# Side-chain requirements of a minibinder against a DUF1398 family protein

The target was a DUF1398 family protein from Polynucleobacter sp., possibly a single domain of it. Its site comprised an N-terminal helix, neighbouring strands and a proline-rich loop.

Target sequence: MIDQNTKTVIEACAQKSHDGLITFPEVLGQLVSVGVQSYFVDYRLAYITYYLNSNEAYQIPTEMPTLPVPSPFKKEEMISAIRRAQGDQVRYPEFLRLTMLAGCVGYTVWITGKHVTYFGAQGETHIEHFPGQ

Starting design, an 88-residue minibinder: SAEELAEIYAYLQYYAQQIRLAIRMLQELRREMARNRRRSRRRGNRRERDEDARRLRRWFRIYLRRLRKLVREFIRALRRFIRLAASQ

Modelled complex:
Amino acid sequence: MIDQNTKTVIEACAQKSHDGLITFPEVLGQLVSVGVQSYFVDYRLAYITYYLNSNEAYQIPTEMPTLPVPSPFKKEEMISAIRRAQGDQVRYPEFLRLTMLAGCVGYTVWITGKHVTYFGAQGETHIEHFPGQ
Amino acid sequence: SAEELAEIYAYLQYYAQQIRLAIRMLQELRREMARNRRRSRRRGNRRERDEDARRLRRWFRIYLRRLRKLVREFIRALRRFIRLAASQ
Repeated sequence: MIDQNTKTVIEACAQKSHDGLITFPEVLGQLVSVGVQSYFVDYRLAYITYYLNSNEAYQIPTEMPTLPVPSPFKKEEMISAIRRAQGDQVRYPEFLRLTMLAGCVGYTVWITGKHVTYFGAQGETHIEHFPGQ
Repeated sequence: SAEELAEIYAYLQYYAQQIRLAIRMLQELRREMARNRRRSRRRGNRRERDEDARRLRRWFRIYLRRLRKLVREFIRALRRFIRLAASQ
């Protein structure tokens, strides 16, 4: 059973990301502190599934754009959106919009694996490694 | 054009599917809220139950807001479809 502190930390990270009040490294630090191993942001279902080191899962809803039918996966546009977010040129809601337009249907943050995998609808992938690895 | 109508129809199908999903999520949240109200009557669990209730209401608002956005997009696409079909 997942304790209330873990749920609160997870939910705060998600909310602060949407509000522009937390950085990605800070999110990783907070999630590690409560035992999160990885999480999947599902663009089509509009929620995030967190997988804990305990093999428990915790799922929350998230704000997602209501853009029409996913586009073909465009790796160069994915990379562009990622670099703009890394450079603080776009906030998280716009990042979601830009990656969705580039054909992204979701991404998994592998905290222990220190990378992010972005997925297209046909099983296309793009892998971004954490900085300083 | 027939191609343009087919494209808008695909948008209508997509938004309809997403609306059904959002409604299902809202129905599930209602069931969870009911379960949480029945969960514990002892004072020792009140704080946990209140936190979960607040969480479920917040999630309900998020999905409700999504449903409203989807309905707006569906209506917009439907209006486009009707206008274009009338010009055929």

The binder's first helix lay against the target's Leu45, Tyr47, Pro68 and Val69, while its second ran from the target's Gln4 across Pro61 to Thr66. Every structure and every verdict on binding came from prediction, with nothing measured. Each mutant was made from the running best and compared with it, and its edits were carried forward only if it came out ahead.

## 1. R58I+L70R

The predicted effect of R58I+L70R was strongly negative. In the binder's second helix, Arg58 had made no steady contact, whereas Leu70 had rested on the target's Thr66. The mutant could not be placed reliably, and neither edit could be blamed alone.

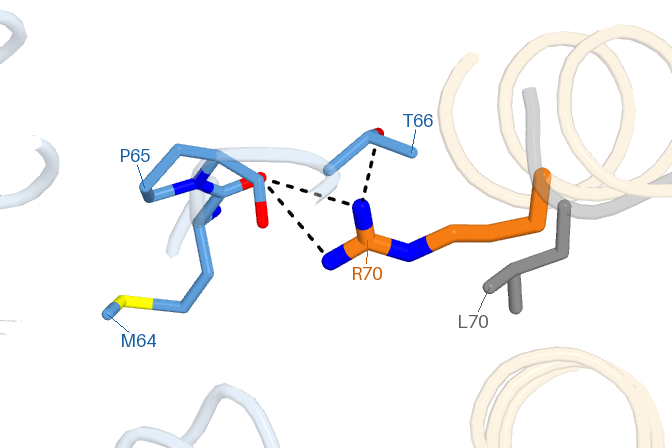
L70R beside target Met64, Pro65 and Thr66, with the old side chain gray, the new one orange and target residues blue. Only one of the repeated predictions is pictured each time, with dashes for its possible hydrogen bonds; some don't hold up in repeat predictions, and the text doesn't count them.

## 2. L70I

L70I left predicted binding about the same. Isoleucine met the target's Thr66 as leucine had, although the binder's Lys69 lost its contact with that residue. Either aliphatic shape appeared acceptable, and Leu70 was retained.

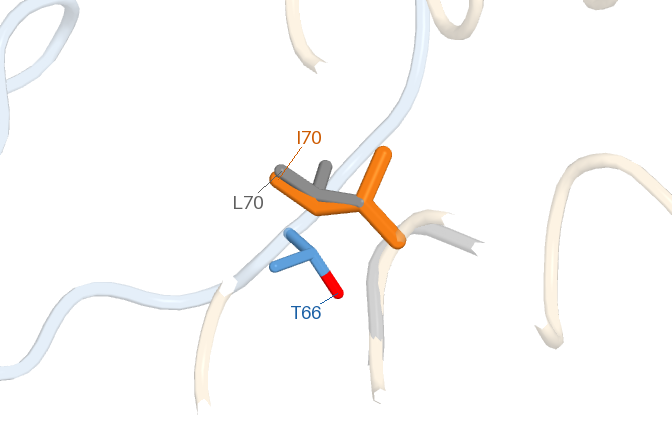
L70I beside target Thr66.

## 3. I62L

I62L was predicted to improve binding and entered the running best. On the second helix, Ile62 had touched only the target's Pro61, whereas leucine also reached Thr62 and Glu63. Branching farther from the backbone probably let it follow the target's surface from strand into loop.

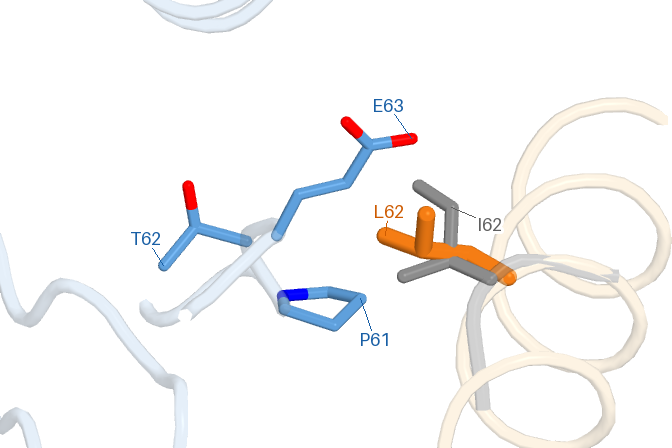
I62L with target Pro61, Thr62 and Glu63.

## 4. Y14R

Y14R came out far behind in the prediction. Tyr14, on the first helix, had covered the target's Pro68 and Val69, and no dependable arrangement of the complex emerged with arginine. A flexible, charged side chain was presumably a poor substitute for a ring on this nonpolar patch.

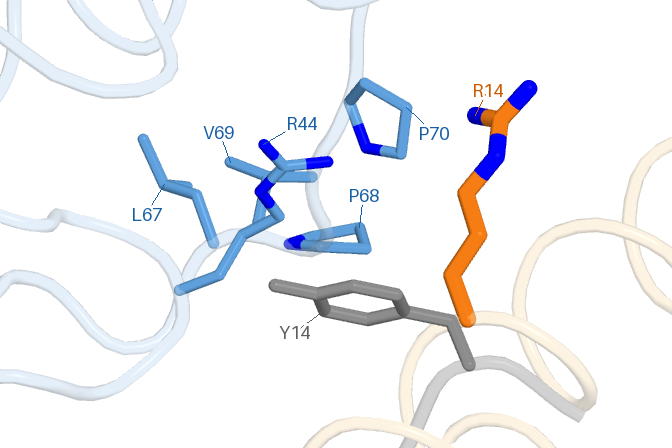
Y14R with target Arg44 and Leu67 to Pro70.

## 5. E73L

The E73L mutant was expected to be a weaker binder. Both side chains only grazed the target's Thr66. Elsewhere, binder Tyr14 gained contact with target Leu67, while binder Tyr15 lost a hydrogen bond to the Thr66 backbone and binder Leu62 left target Thr62. These mixed shifts offered no clear explanation.

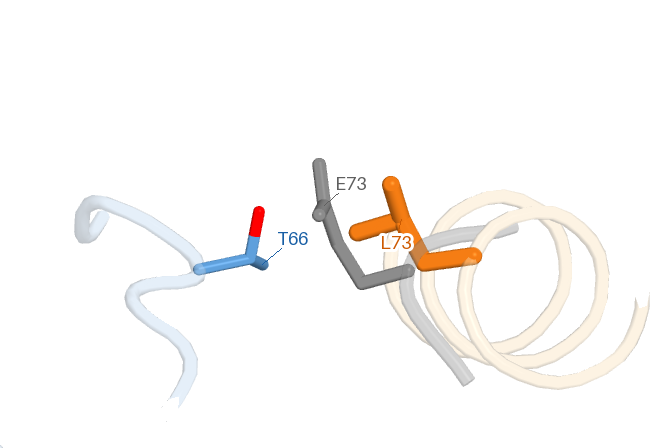
E73L near target Thr66.

## 6. W59R

By the model, W59R made the design much less likely to bind. Trp59 of the second helix had lain across the target's strand residues Tyr58, Ile60 and Pro61, and the mutant had no trustworthy placement. The broad indole ring probably supplied a hydrophobic anchor that arginine could not replace.

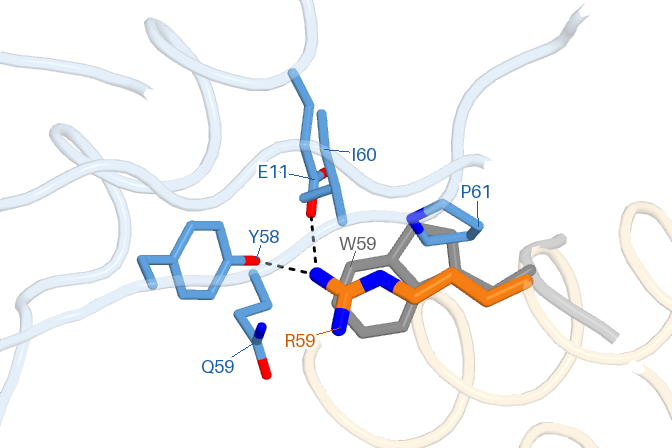
W59R with target Glu11 and Tyr58 to Pro61.

## 7. Y15F

Y15F came out ahead in the prediction and joined I62L in the running best. Removing the hydroxyl cost this first-helix residue its hydrogen bond to the target's Thr66 backbone, but the ring kept Pro68 and gained Leu67. The binder's Tyr14 also acquired packing and a backbone hydrogen bond at Leu67. Nonpolar contact with the loop seemed to be worth more than the lost bond.

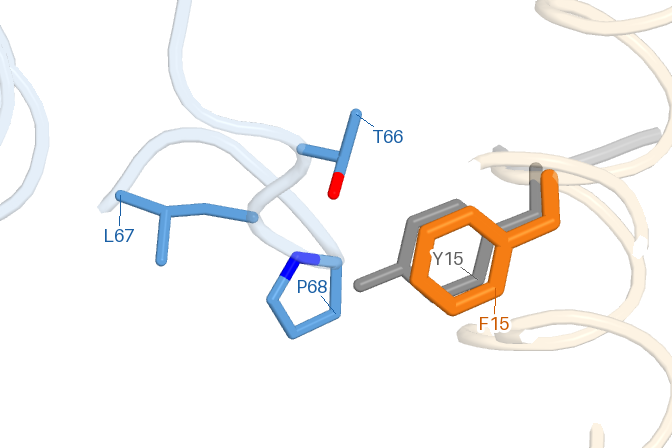
Y15F with target Thr66, Leu67 and Pro68.

## 8. Y63R

The predicted effect of Y63R was neutral, so the binder kept Tyr63. Arginine preserved the contacts with the target's Tyr47 and Pro61 and the hydrogen bond to the Leu45 backbone, adding another to that of Ala46. Its long stem and polar tip apparently reproduced both roles of tyrosine. Elsewhere, binder Arg65 gained a salt bridge to target Glu63, and binder Tyr14 lost its packing against target Leu67.

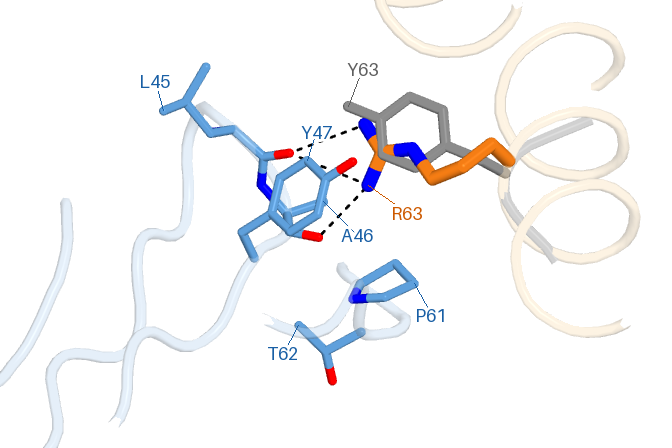
Y63R among target Leu45, Ala46, Tyr47, Pro61 and Thr62.

## 9. Y14R+L29A

Y14R+L29A was predicted to impair binding. Arg14 touched the target's Pro68 and Pro70 and bonded to the Pro70 backbone, but gave up Leu67 and Val69. Ala29 lost a marginal contact with target Tyr47. The binder's Gln18 and Leu21 gained contacts, while its Arg55 lost a hydrogen bond to target Tyr58. The decline was milder than with Y14R alone, but the running best had since changed, so L29A could not be credited.

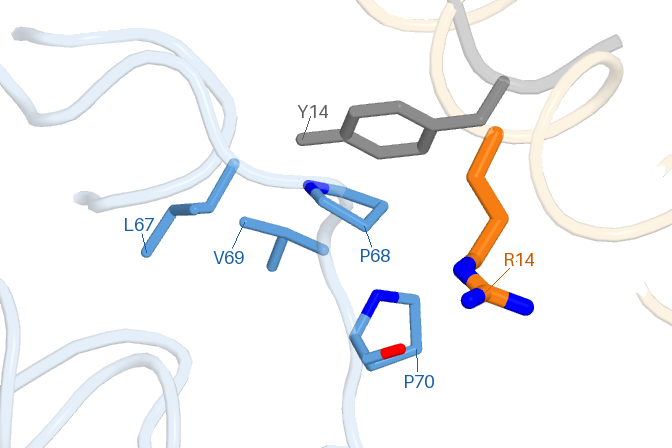
Y14R along target Leu67, Pro68, Val69 and Pro70.

## 10. E48Q

E48Q fell behind in the prediction. On the second helix, Glu48 had sat against the target's Gln4, whereas glutamine merely brushed Met1 and Gln4. Binder Lys69 also lost target Thr66. The negative charge may have helped to seat the binder near the target's N-terminus, although no salt bridge from Glu48 was seen.

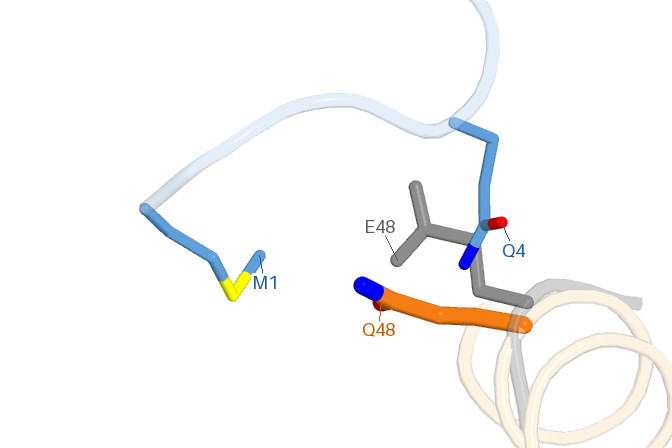
E48Q near target Met1 and Gln4.

## 11. E51K

E51K came out level in the prediction and was not kept. Lysine lay against the target's Gln4 as glutamate had, suggesting that the sign of the charge mattered little here. The binder's Glu48 and Arg65 gained polar contacts, while its Tyr14 and Tyr63 lost some packing.

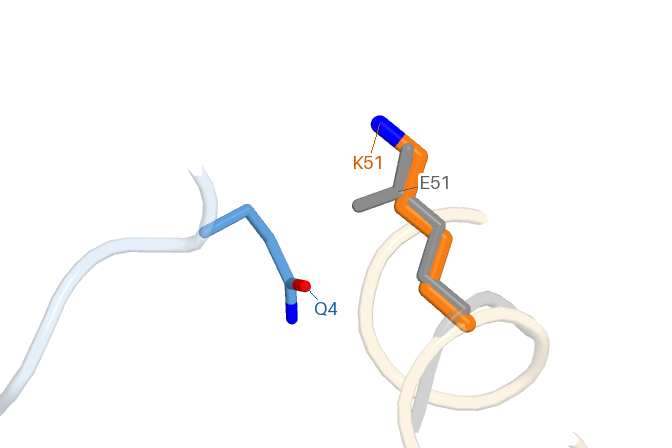
E51K beside target Gln4.

## 12. R66Q

R66Q was predicted to impair binding severely. The binder's Arg66 had leaned on the target's Ala46 and donated a hydrogen bond to the Met64 backbone. With glutamine, the model found no convincing placement, perhaps because a shorter, neutral side chain could not span strand and loop.

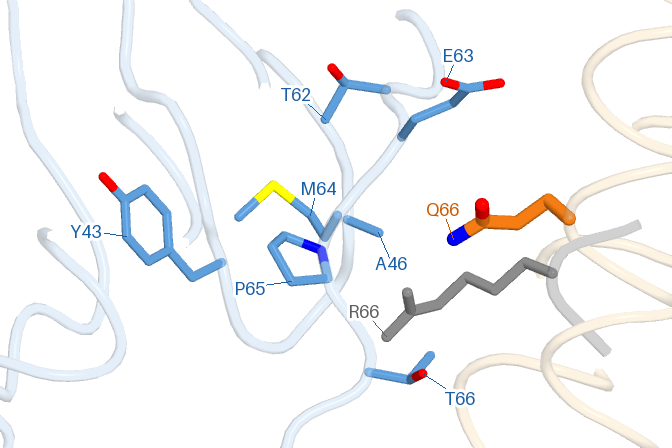
R66Q with target Tyr43, Ala46 and Thr62 to Thr66.

## 13. D52S+Y63K

A much weaker binder was expected from D52S+Y63K. Asp52 had formed a hydrogen bond with the target's Gln4 and a salt bridge with Lys7, and serine kept neither. Lys63 still touched target Tyr47 and Pro61, its backbone bond moving from Leu45 to Ala46, while binder Tyr14 lost packing against target Leu67. The earlier tolerance of Y63R made D52S the likelier cause, but neither edit was tested alone.

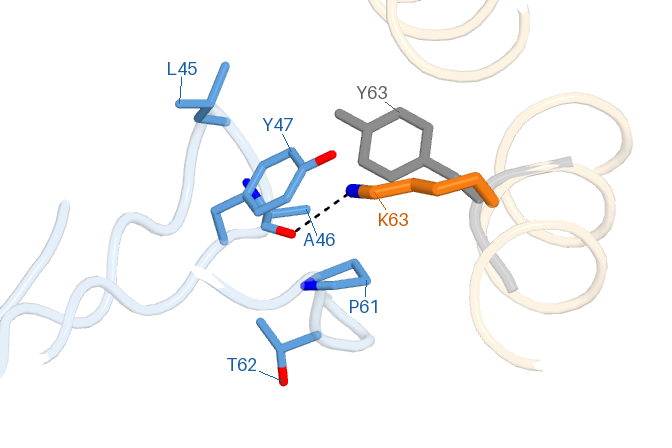
Y63K among target Leu45, Ala46, Tyr47, Pro61 and Thr62.

## 14. Y11D+E51L

The predicted effect of Y11D+E51L was strongly positive, and both edits entered the running best. On the first helix, Asp11 kept tyrosine's contact with the target's Pro68 and added a hydrogen bond to the Val69 backbone. Leu51 stayed against target Gln4. The gain came even though binder Tyr14 lost target Leu67 and binder Arg66 lost its bond to target Met64. A short carboxylate may suit the loop's exposed backbone, and leucine may fit Gln4 more snugly, but their contributions were not separated.

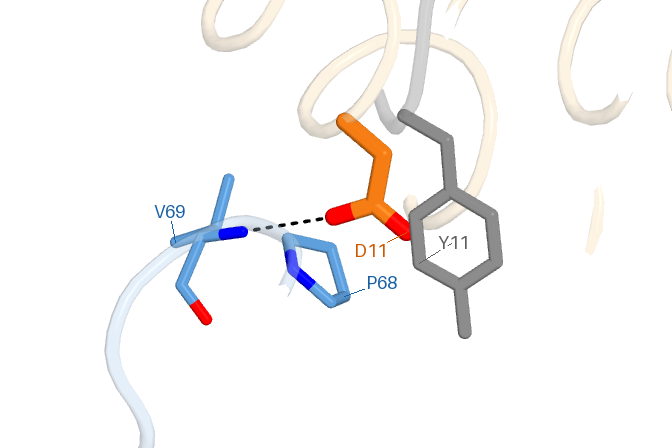
Y11D with target Pro68 and Val69.

## 15. F15H

With F15H, binding became far less likely by the model. Histidine kept the target's Pro68 and bonded to the Thr66 backbone, as tyrosine once had, but lost Leu67. Binder Asp11 also lost its bond to target Val69, and binder Met25 left target Leu45. Both polar rings had thus fared worse than phenylalanine, pointing to a preference for a nonpolar one.

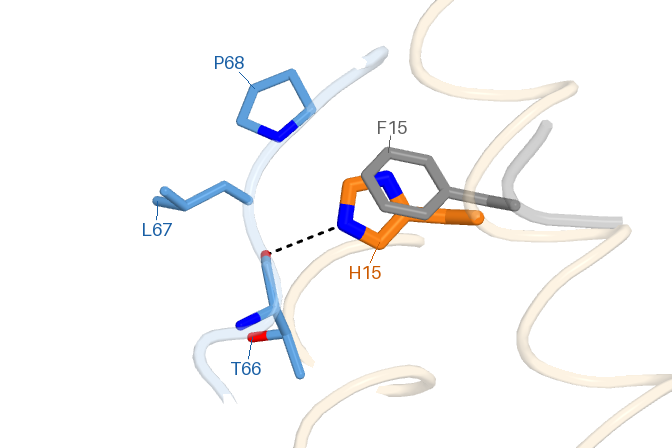
F15H with target Thr66, Leu67 and Pro68.

## 16. Y14S+E73A

Y14S+E73A had a negative predicted effect. Ser14 kept the target's Pro68 and bonded to the Val69 backbone, but no longer covered Val69 or Pro70. Among other shifts, binder Asp11 lost its own bond to Val69. Ala73, like glutamate, scarcely reached target Thr66. Loss of the ring was the more plausible cause, although E73L had shown that position 73 could matter too.

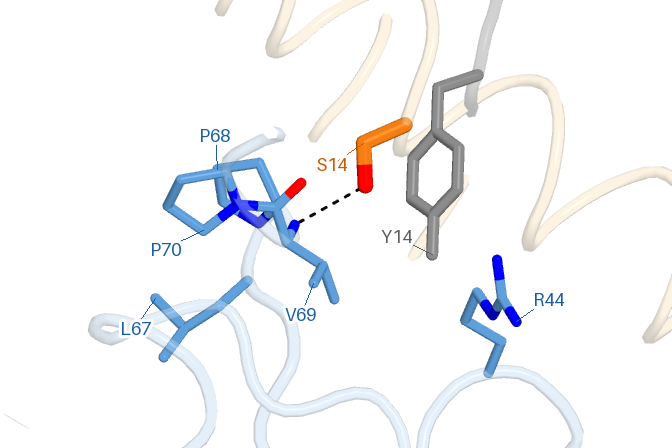
Y14S with target Arg44 and Leu67 to Pro70.

## The final design and the target's preferences

The best design overall was mutant 14, which carried Y11D+Y15F+E51L+I62L and came out far ahead of the start, with a confidently predicted interface.

Final sequence: SAEELAEIYADLQYFAQQIRLAIRMLQELRREMARNRRRSRRRGNRRERDLDARRLRRWFRLYLRRLRKLVREFIRALRRFIRLAASQ

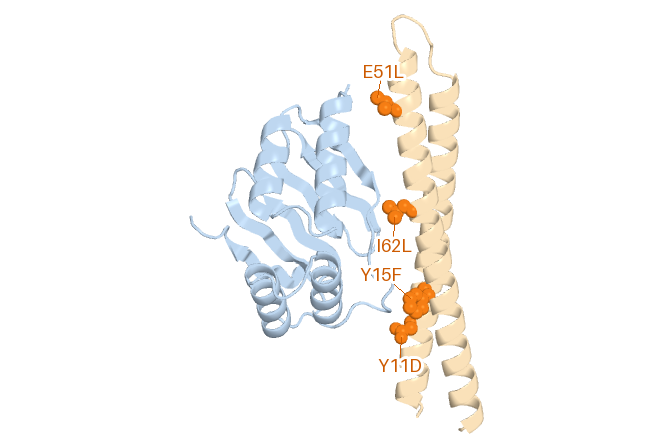
The final complex, with the target pale blue, the binder pale orange and side chains that differ from the start as orange spheres.

Against the target's Leu67 to Pro70 loop, the predictions favored an aromatic ring at binder position 14 and a nonpolar ring at 15. Around the target's Pro61, they favored the large hydrophobic Trp59, leucine over isoleucine at 62, and a side chain at 63 able both to pack and to donate a hydrogen bond. The binder's long Arg66 appeared important beside target Ala46, and either leucine or isoleucine served at 70. Facing the N-terminal helix, the preferred designs kept acidic Glu48 and Asp52, along with Arg55, which paired with target Glu11 but was never edited. The binder's Asp11 and Leu51 were favored as a pair.

The predictions argued against arginine at binder positions 14 and 59, histidine at 15, glutamine at 48 and 66, and leucine at 73. At positions 14 and 15, they consistently favored designs that kept nonpolar cover of the loop over those that traded it for a backbone hydrogen bond.